User: The target is a secretion system C-terminal sorting domain-containing protein from Bacteroidota.

Target sequence: MFYFANIFFNKTGLSDIGANKLNIQVFPNSAKTQCKVLFTCETYSDIIISLVDISGKIVCITERQKFQSGKHSVDINLEGIPDGVYIIKVLNNEQSFHQKLVISKR

Starting minibinder: SDEEEVIRLLIELIRAVKKKDAEKAIKTLRRLARIDRRIAKEVARIFKSEGSPKLLIRRLYGVLYNHLKERRGYSEEEALEFIDKARKKLQ

Structure prediction before any mutation:
């Protein structure tokens, strides 16, 4: 359940490029037809990225991909996904990390 | 069971999208609608969207994930593992 985490995300204003725990950055935010998810792997990692709506349901889910250590970028296609507030969830082996995404196609 | 058949039909839909087989996708969606109208409507919205085939597949796996968790009692790990196996079979 993301209600409490959403409150913290909204209060801090750290949705921009900055010091989140995984160095996860999502831009543009707000997004229209795509966004980039930037992240840093400490070690060779399995990554799954999913888009989650406000009800907690998965809207789309990527393939499991392997990344070497270092900085990486993954493009997420948002075409056909309705306007609204979503969470980008990044699962890195055993840990999941979250970042708010606003989709506004106008 | 109906829940098991939904899984089979969702995988068949994903296969049809990967093969660009519109006729098979429509037939499968009609079968799905007879079993679970709510999921069938969600899939129909996905098919009507402007998304690429890659995005459609990612969205259909999202539908499958949610079904496994909500109706089949899967944990997140179990659902993700099921999806991994399904993706490998369909490659």
């Amino acid at each position: 359940m993301f209600y409490f985490a959403n409150i913290f995300f909204n209060k801090t204003g750290l949705s921009d490029i900055g010091a989140n725990k995984l160095n996860i950055q999502v831009f543009p935010n707000s997004a229209k037809t795509q966004c980039k998810v930037l992240f840093t792997c400490e070690t060779y990692s399995d990554i799954i990225i999913s888009l989650v709506d406000i009800s907690g349901k998965i809207v789309c889910i990527t393939e499991r991909q392997k990344f070497q250590s270092g900085k990486h970028s993954v493009d997420i296609n948002l075409e056909g996904i309705p306007d609204g507030v979503y969470i980008i969830k990044v699962l890195n082996n055993e840990q999941s990390f979250h970042q708010k995404l606003v989709i506004s196609k106008r | 069971s109906d829940e098991e058949e939904v899984i089979r039909l969702l995988i068949e839909l994903i296969r049809a999208v990967k093969k660009k087989d519109a006729e098979k996708a429509i037939k499968t969606l009609r079968r799905l609608a007879r079993i679970d109208r709510r999921i069938a409507k969600e899939v129909a919205r996905i098919f009507k969207s402007e998304g690429s085939p890659k995005l459609l597949i990612r969205r259909l796996y999202g539908v499958l994930y949610n079904h496994l968790k909500e109706r089949r009692g899967y944990s997140e790990e179990e659902a993700l593992e099921f999806i991994d196996k399904a993706r490998k079979k369909l490659q």

All structures and binding changes here are computed predictions, not laboratory measurements.

The first step is G51K/N66F. The binder's loop residue Gly51 grazes target Glu79, while its Asn66, in helix 4, rests against target Lys57 and Ile58 and hydrogen-bonds to the Ile58 backbone. How does this pair change binding?

Expert: It sharply erodes predicted binding, so the starting design stays. The variant cannot be placed reliably on the target. Phenylalanine cannot make asparagine's side-chain hydrogen bond, and lysine may restrict the loop, so either mutation could be responsible.

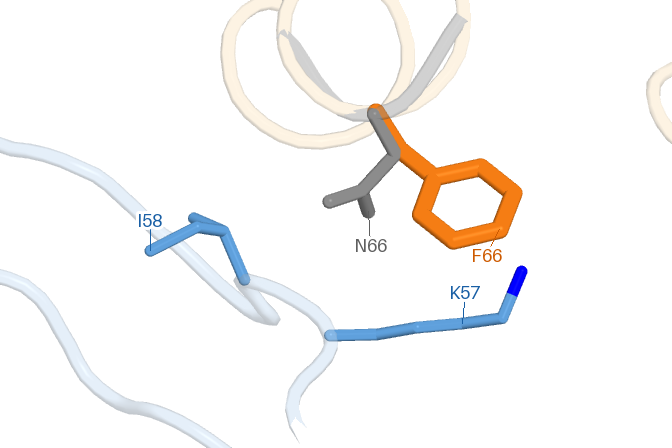
N66F overlaid on the earlier design's pose, with the old side chain gray, the new one orange, and target Lys57 and Ile58 blue. Dashes in these pictures mark polar contacts in a single prediction; the text goes by what most predictions agree on, which may be fewer bonds.

User: Binder Leu55, in helix 4, lies against target Cys60, Asn77 and Glu79. What is the expected outcome of L55Y?

Expert: Binding is likely comparable to the start, and the mutation is not kept. Tyrosine meets target Ile76 and Asn77, while binder Arg58 gains a hydrogen bond to the target's Asp75 backbone and binder Arg59 reaches target Cys60. The gains and losses may simply balance.

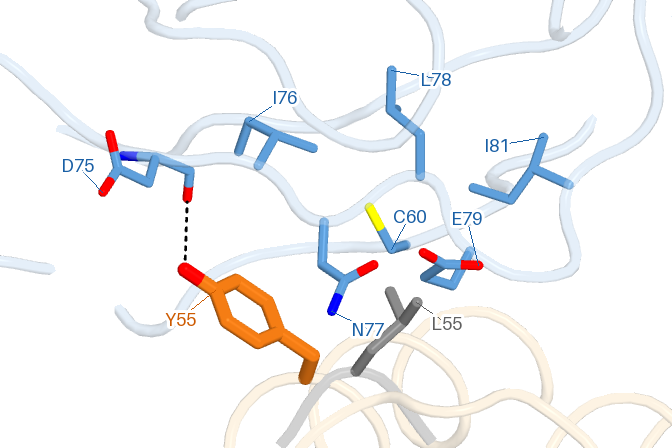
L55Y with nearby target residues, including Cys60, Ile76, Asn77 and Glu79.

User: Binder Glu70 in helix 4 and Glu76 in helix 5 form salt bridges with target Lys57 and Lys89, respectively. Does E70Q/E76D hold the target more tightly?

Expert: Seemingly not; its predicted grip loosens greatly, and both glutamates stay. Each replacement only brushes its lysine. Glutamine lacks the charge and aspartate has less reach, which probably explains the broken bridges, though their separate costs are unknown.

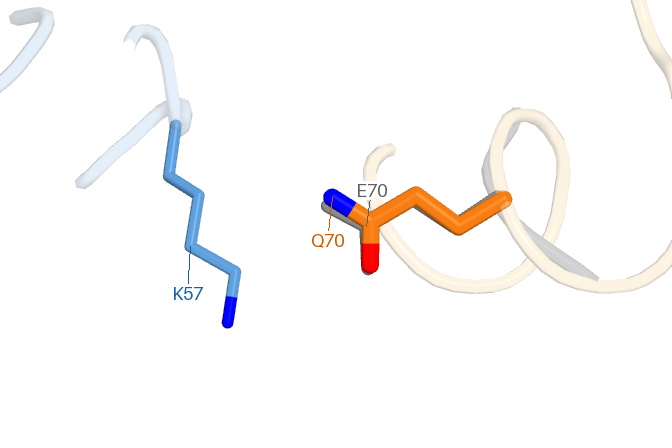
E70Q beside target Lys57.

User: The binder's loop residue Glu50 makes only glancing contact with target Glu79 and Gly80. How does E50K change binding?

Expert: It boosts predicted binding, giving a new best design so far. Lys50 only skims target Glu79, with no salt bridge. Replacing a negative charge with a positive one near that acidic residue may improve the longer-range electrostatics.

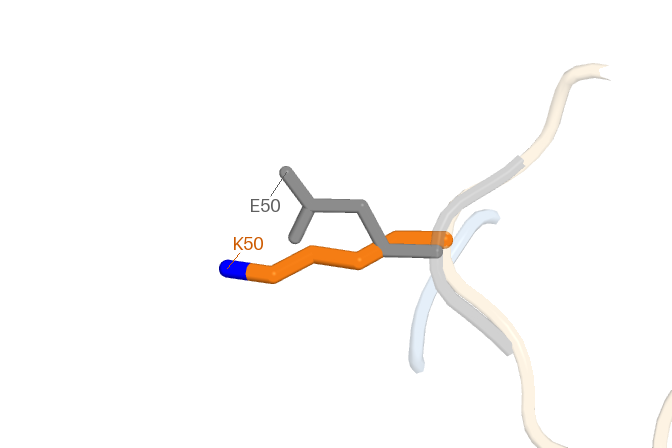
E50K, with no target residue near enough to be drawn.

User: Binder Arg58, in helix 4, leans on target Ile61 and Thr62 and shares a backbone-to-backbone hydrogen bond with Ile61. Binder Glu76 pairs with target Lys89. What is expected of R58L/E76Y?

Expert: Predicted binding is severely impaired relative to the best design so far, so the pair is dropped. No dependable bound arrangement emerges. Tyrosine cannot supply the salt bridge, and leucine lacks arginine's reach and polar tip; either loss might matter.

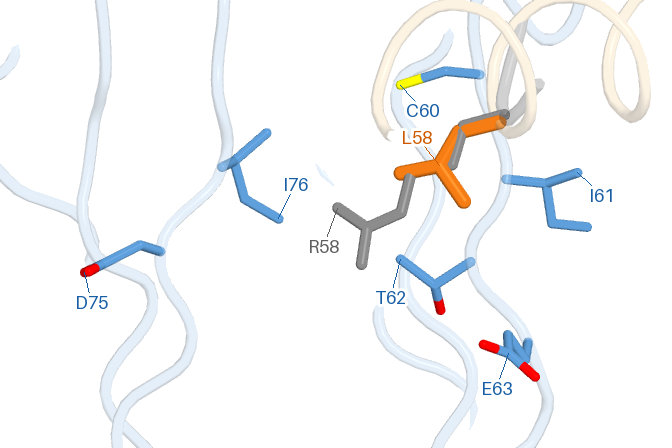
R58L with target residues including Ile61, Thr62, Glu63 and Asp75.

User: In the binder's loop, Lys50 lightly touches target Glu79, and Ser52 does the same with target Asn77. Does K50R/S52K hold on more tightly?

Expert: Seemingly not; its modelled grip stays similar, so Lys50 and Ser52 remain. Neither new side chain keeps a lasting target contact. Arginine preserves the positive charge at position 50, which may be all that matters there.

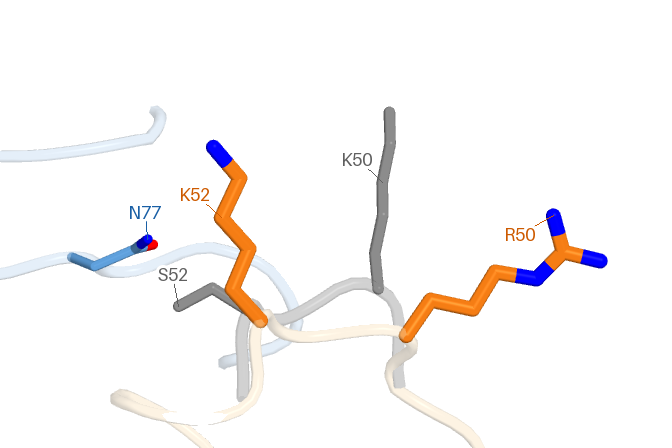
K50R/S52K with target Asn77.

User: Binder Asn66 contacts target Lys57 and Ile58. Binder Arg87, in helix 5, hydrogen-bonds to the target backbone at Ile61 and Thr62, and lies against target Glu63 in a salt bridge. What does N66Q/R87Y do to binding?

Expert: It erodes computed binding heavily and is discarded. Gln66 keeps the Lys57 contact and the Ile58 backbone bond but loses the packing against Ile58. Tyr87 bonds to the Ile61 backbone and touches Thr62 and Glu63, without a salt bridge. Binder Glu70 also loses its bridge to target Lys57, and binder Leu80 leaves target Ile48. This suggests a wider shift in fit, which cannot be assigned to either mutation alone.

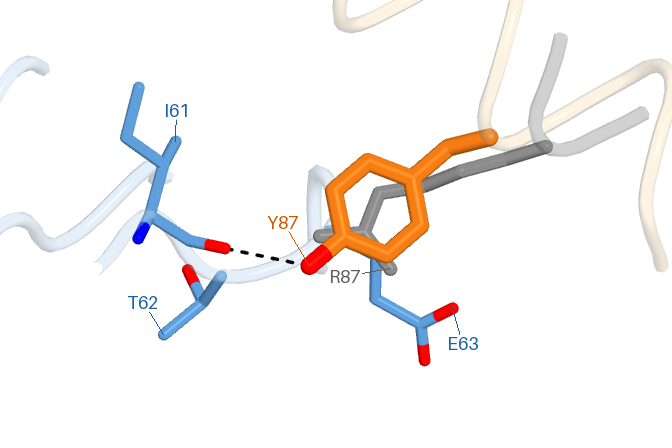
R87Y beside target Ile61, Thr62 and Glu63.

User: Binder Leu55 now sits against target Asn77 and Glu79, while binder Ile83, in helix 5, has no consistent target contact. What is the outlook for L55Q/I83L?

Expert: Predicted binding is improved, and both mutations join E50K in the best design so far. Gln55 rests on target Asn77, and Leu83 reaches target Ile61. Binder Arg58 gains a hydrogen bond to the target backbone at Asp75, as does binder Arg59 at Asn77 and Glu79, although binder Ser49 leaves target Gly80. Leucine's shape may suit the hydrophobic Ile61, and glutamine its polar surroundings, but their contributions are not separated.

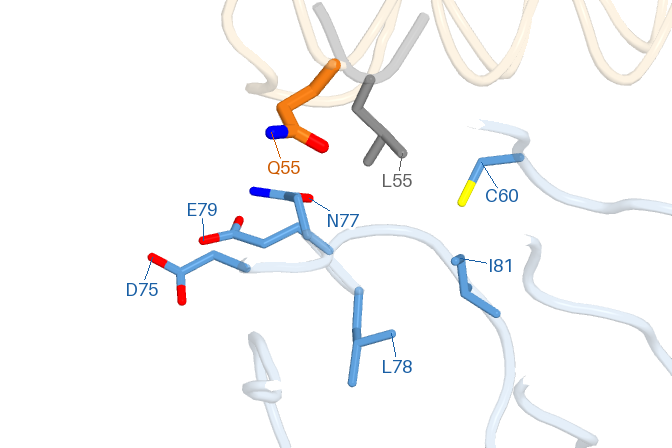
L55Q among target residues including Asp75, Asn77 and Glu79.

User: Binder Tyr61, in helix 4, just brushes the target's Ile61, and binder Asn66 bonds to the target's Ile58 backbone. Does Y61L/N66D grip more tightly?

Expert: Seemingly not; its predicted grip is far looser, and neither mutation is kept. The binder's placement becomes uncertain. Aspartate is about the size of asparagine but cannot donate the same hydrogen bond, a plausible cause, though losing the tyrosine could also disturb the binder.

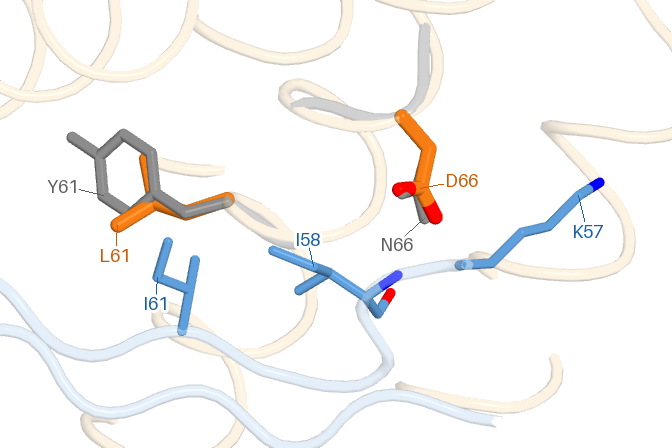
Y61L/N66D overlaid on the earlier design's pose, with target Lys57, Ile58 and Ile61.

User: Binder Arg58 now bonds to the target backbone at Asp75 and Ile61, and lies along target Ile61 and Thr62. How does R58A affect binding?

Expert: It erodes predicted binding, so arginine stays. Alanine retains the backbone-to-backbone bond with Ile61 but loses the packing and the Asp75 bond. New contacts from binder Lys50 to target Glu79 and binder Arg59 to target Cys60 apparently do not compensate, suggesting that the long side chain itself contributes.

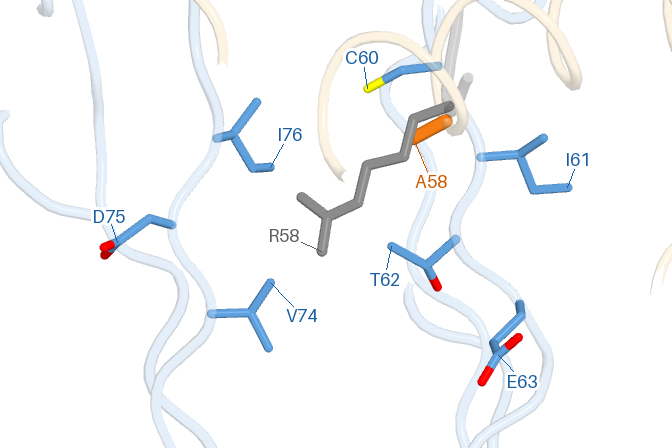
R58A with target residues including Ile61, Thr62 and Asp75.

User: Binder Arg87 currently hydrogen-bonds to the target's Thr62 backbone and rests against its Glu63. What outcome is expected for R87Q?

Expert: Binding is likely comparable to the best design so far, which keeps Arg87. Glutamine still touches Glu63 and bonds to the target's Arg64 backbone instead, while binder Leu80 loses contact with target Ile48. A long hydrogen-bonding side chain seems sufficient here, even without a charge.

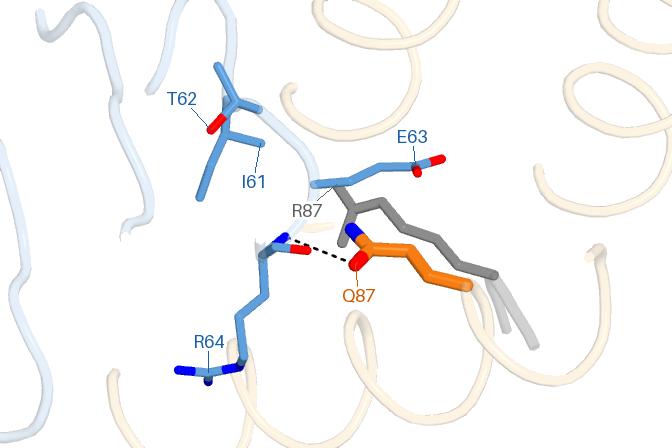
R87Q beside target Ile61, Thr62, Glu63 and Arg64.

User: Binder Arg38, in helix 3, sits close to another positive charge, target Lys57. Does R38V hold the target more tightly?

Expert: Seemingly not; its computed grip stays similar, and the mutation is not adopted. Valine has no stable contact with the target. The repulsion it removes may be weak, perhaps because binder Glu70 already offsets the lysine's charge.

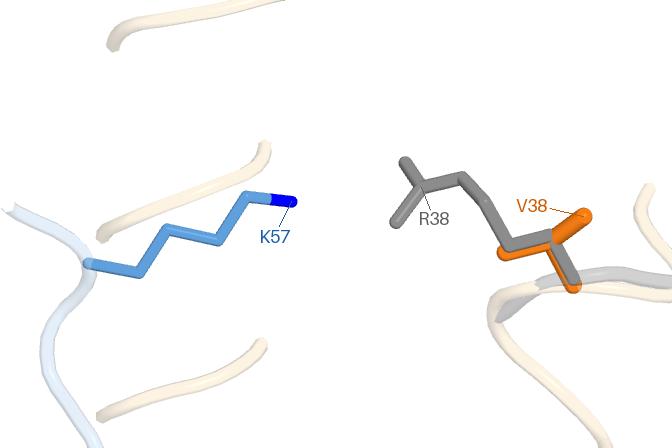
R38V with target Lys57.

User: Binder Glu42, in helix 3, has no regular target contact. Binder Arg59, in helix 4, hydrogen-bonds to target Asn77 and the backbones of Asn77 and Glu79, and touches target Ile81. How does E42D/R59M change binding?

Expert: It leaves predicted binding about as is, so neither mutation carries forward. Asp42 stays off the interface, and Met59 settles against target Gly80. Binder Ser49 regains Gly80, while binder Gln55 bonds to the Asn77 backbone and touches Glu79. Binder Arg58 loses its bond to target Asp75, and binder Arg38 is no longer near target Lys57. Neighbouring residues may be making up for the lost arginine bonds.

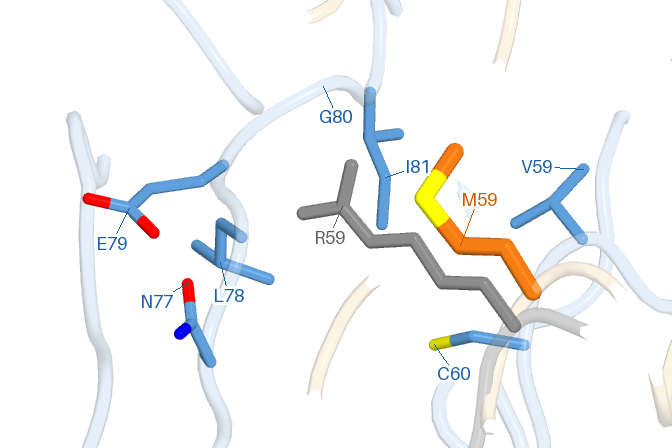
R59M among target residues including Asn77, Glu79, Gly80 and Ile81.

User: Binder Leu29 and Leu32, in helix 2, make no sustained contact with the target. What is expected of L29Q/L32I?

Expert: Modelled binding is improved, and this becomes the best design so far. Neither new residue engages the target, so the contacts do not explain the gain. An indirect effect on the binder's helix packing is possible.

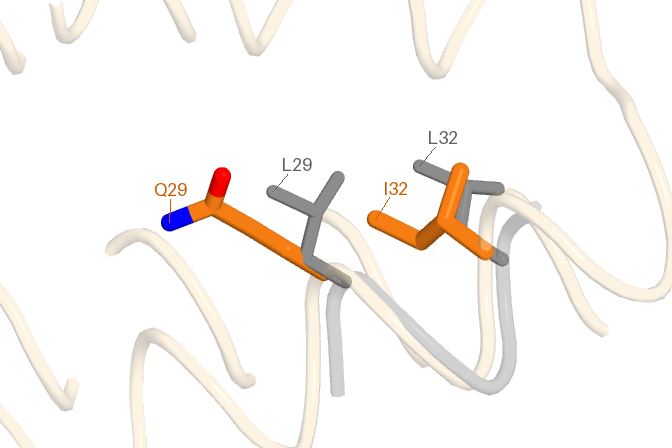
L29Q/L32I, with no target residue close enough to show.

User: In helix 4, binder Gly62 grazes target Ile58 and Ile61, and binder Asn66 still meets target Lys57 and Ile58. Does G62F/N66I hold on more tightly?

Expert: Seemingly not; its predicted grip loosens drastically, and the pair is set aside. There is no trustworthy bound structure to inspect. Phenylalanine may crowd the space that glycine leaves open, and isoleucine cannot replace asparagine's hydrogen bond.

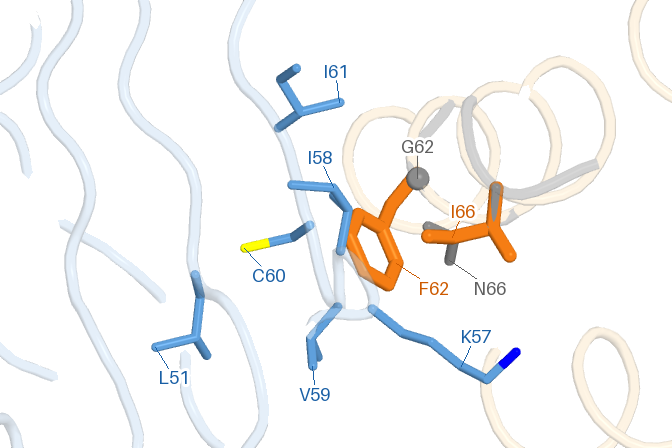
G62F/N66I overlaid on the earlier design's pose, with target residues including Lys57, Ile58 and Ile61.

User: N66Y changes only binder Asn66, with its packing against target Lys57 and Ile58 and its bond to the Ile58 backbone. What happens to binding?

Expert: Predicted binding erodes severely, so Asn66 stays. The variant finds no convincing position on the target. A change here is thus enough by itself to undo the modelled interface, probably because the large ring cannot reproduce the small amide's close fit and hydrogen bond.

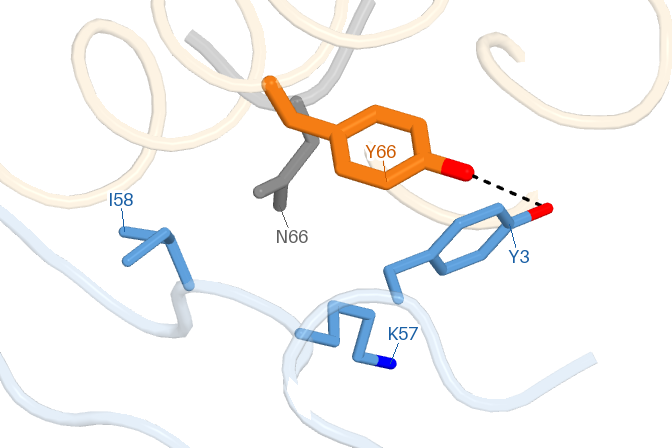
N66Y with target Tyr3, Lys57 and Ile58.

User: Binder Tyr65, in helix 4, presses against target Ile58, whose backbone binder Asn66 bonds to. What is the expected outcome of Y65F/N66I?

Expert: Computed binding is greatly impaired, and the best design so far is unchanged. No reliable complex is predicted. Losing Asn66 is a plausible cause, given the other variants there, but the effect of removing the tyrosine's hydroxyl is not isolated.

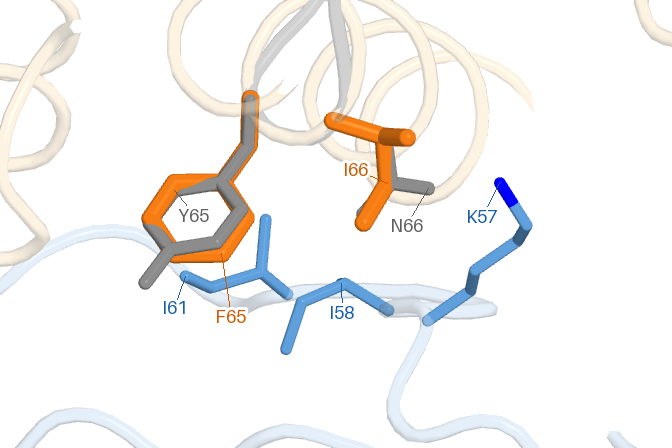
Y65F/N66I overlaid on the earlier design's pose, with target Lys57, Ile58 and Ile61.

User: Which design is best overall, and what does this target want from a binder?

Expert: The best carries L29Q/L32I/E50K/L55Q/I83L. It is predicted to bind far better than the start, with a confidently modelled interface.

Final sequence: SDEEEVIRLLIELIRAVKKKDAEKAIKTQRRIARIDRRIAKEVARIFKSKGSPKQLIRRLYGVLYNHLKERRGYSEEEALEFLDKARKKLQ

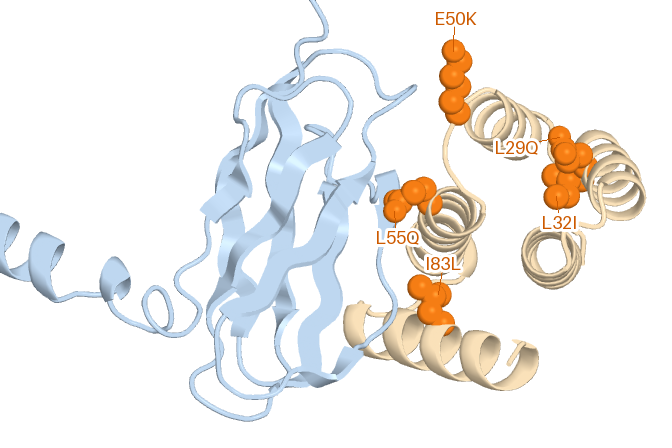
The whole final complex, with the target pale blue, the binder pale orange and the side chains that differ from the start as orange spheres.

The predictions favor hydrogen bonds to the target's backbone from binder helices 4 and 5. The clearest cases are a small amide, Asn66, against target Ile58, and a long side chain, Arg58, spanning target Ile61, Thr62 and Asp75. Around these, binder Tyr65, Leu80 and Leu83 cover the target's hydrophobic Ile58, Ile48 and Ile61, while binder Glu70, Glu76 and Asp84 pair with its basic Lys57, Lys89 and Arg64, though none of these is tested alone. Lysine is favored over glutamate at binder position 50, near target Glu79.

Binder positions 38, 55, 59 and 87 appear more forgiving. The predictions argue against trimming Arg58, giving up the Glu70 and Glu76 salt bridges together and, above all, replacing Asn66: every variant that does so fares far worse, although only N66Y isolates that position.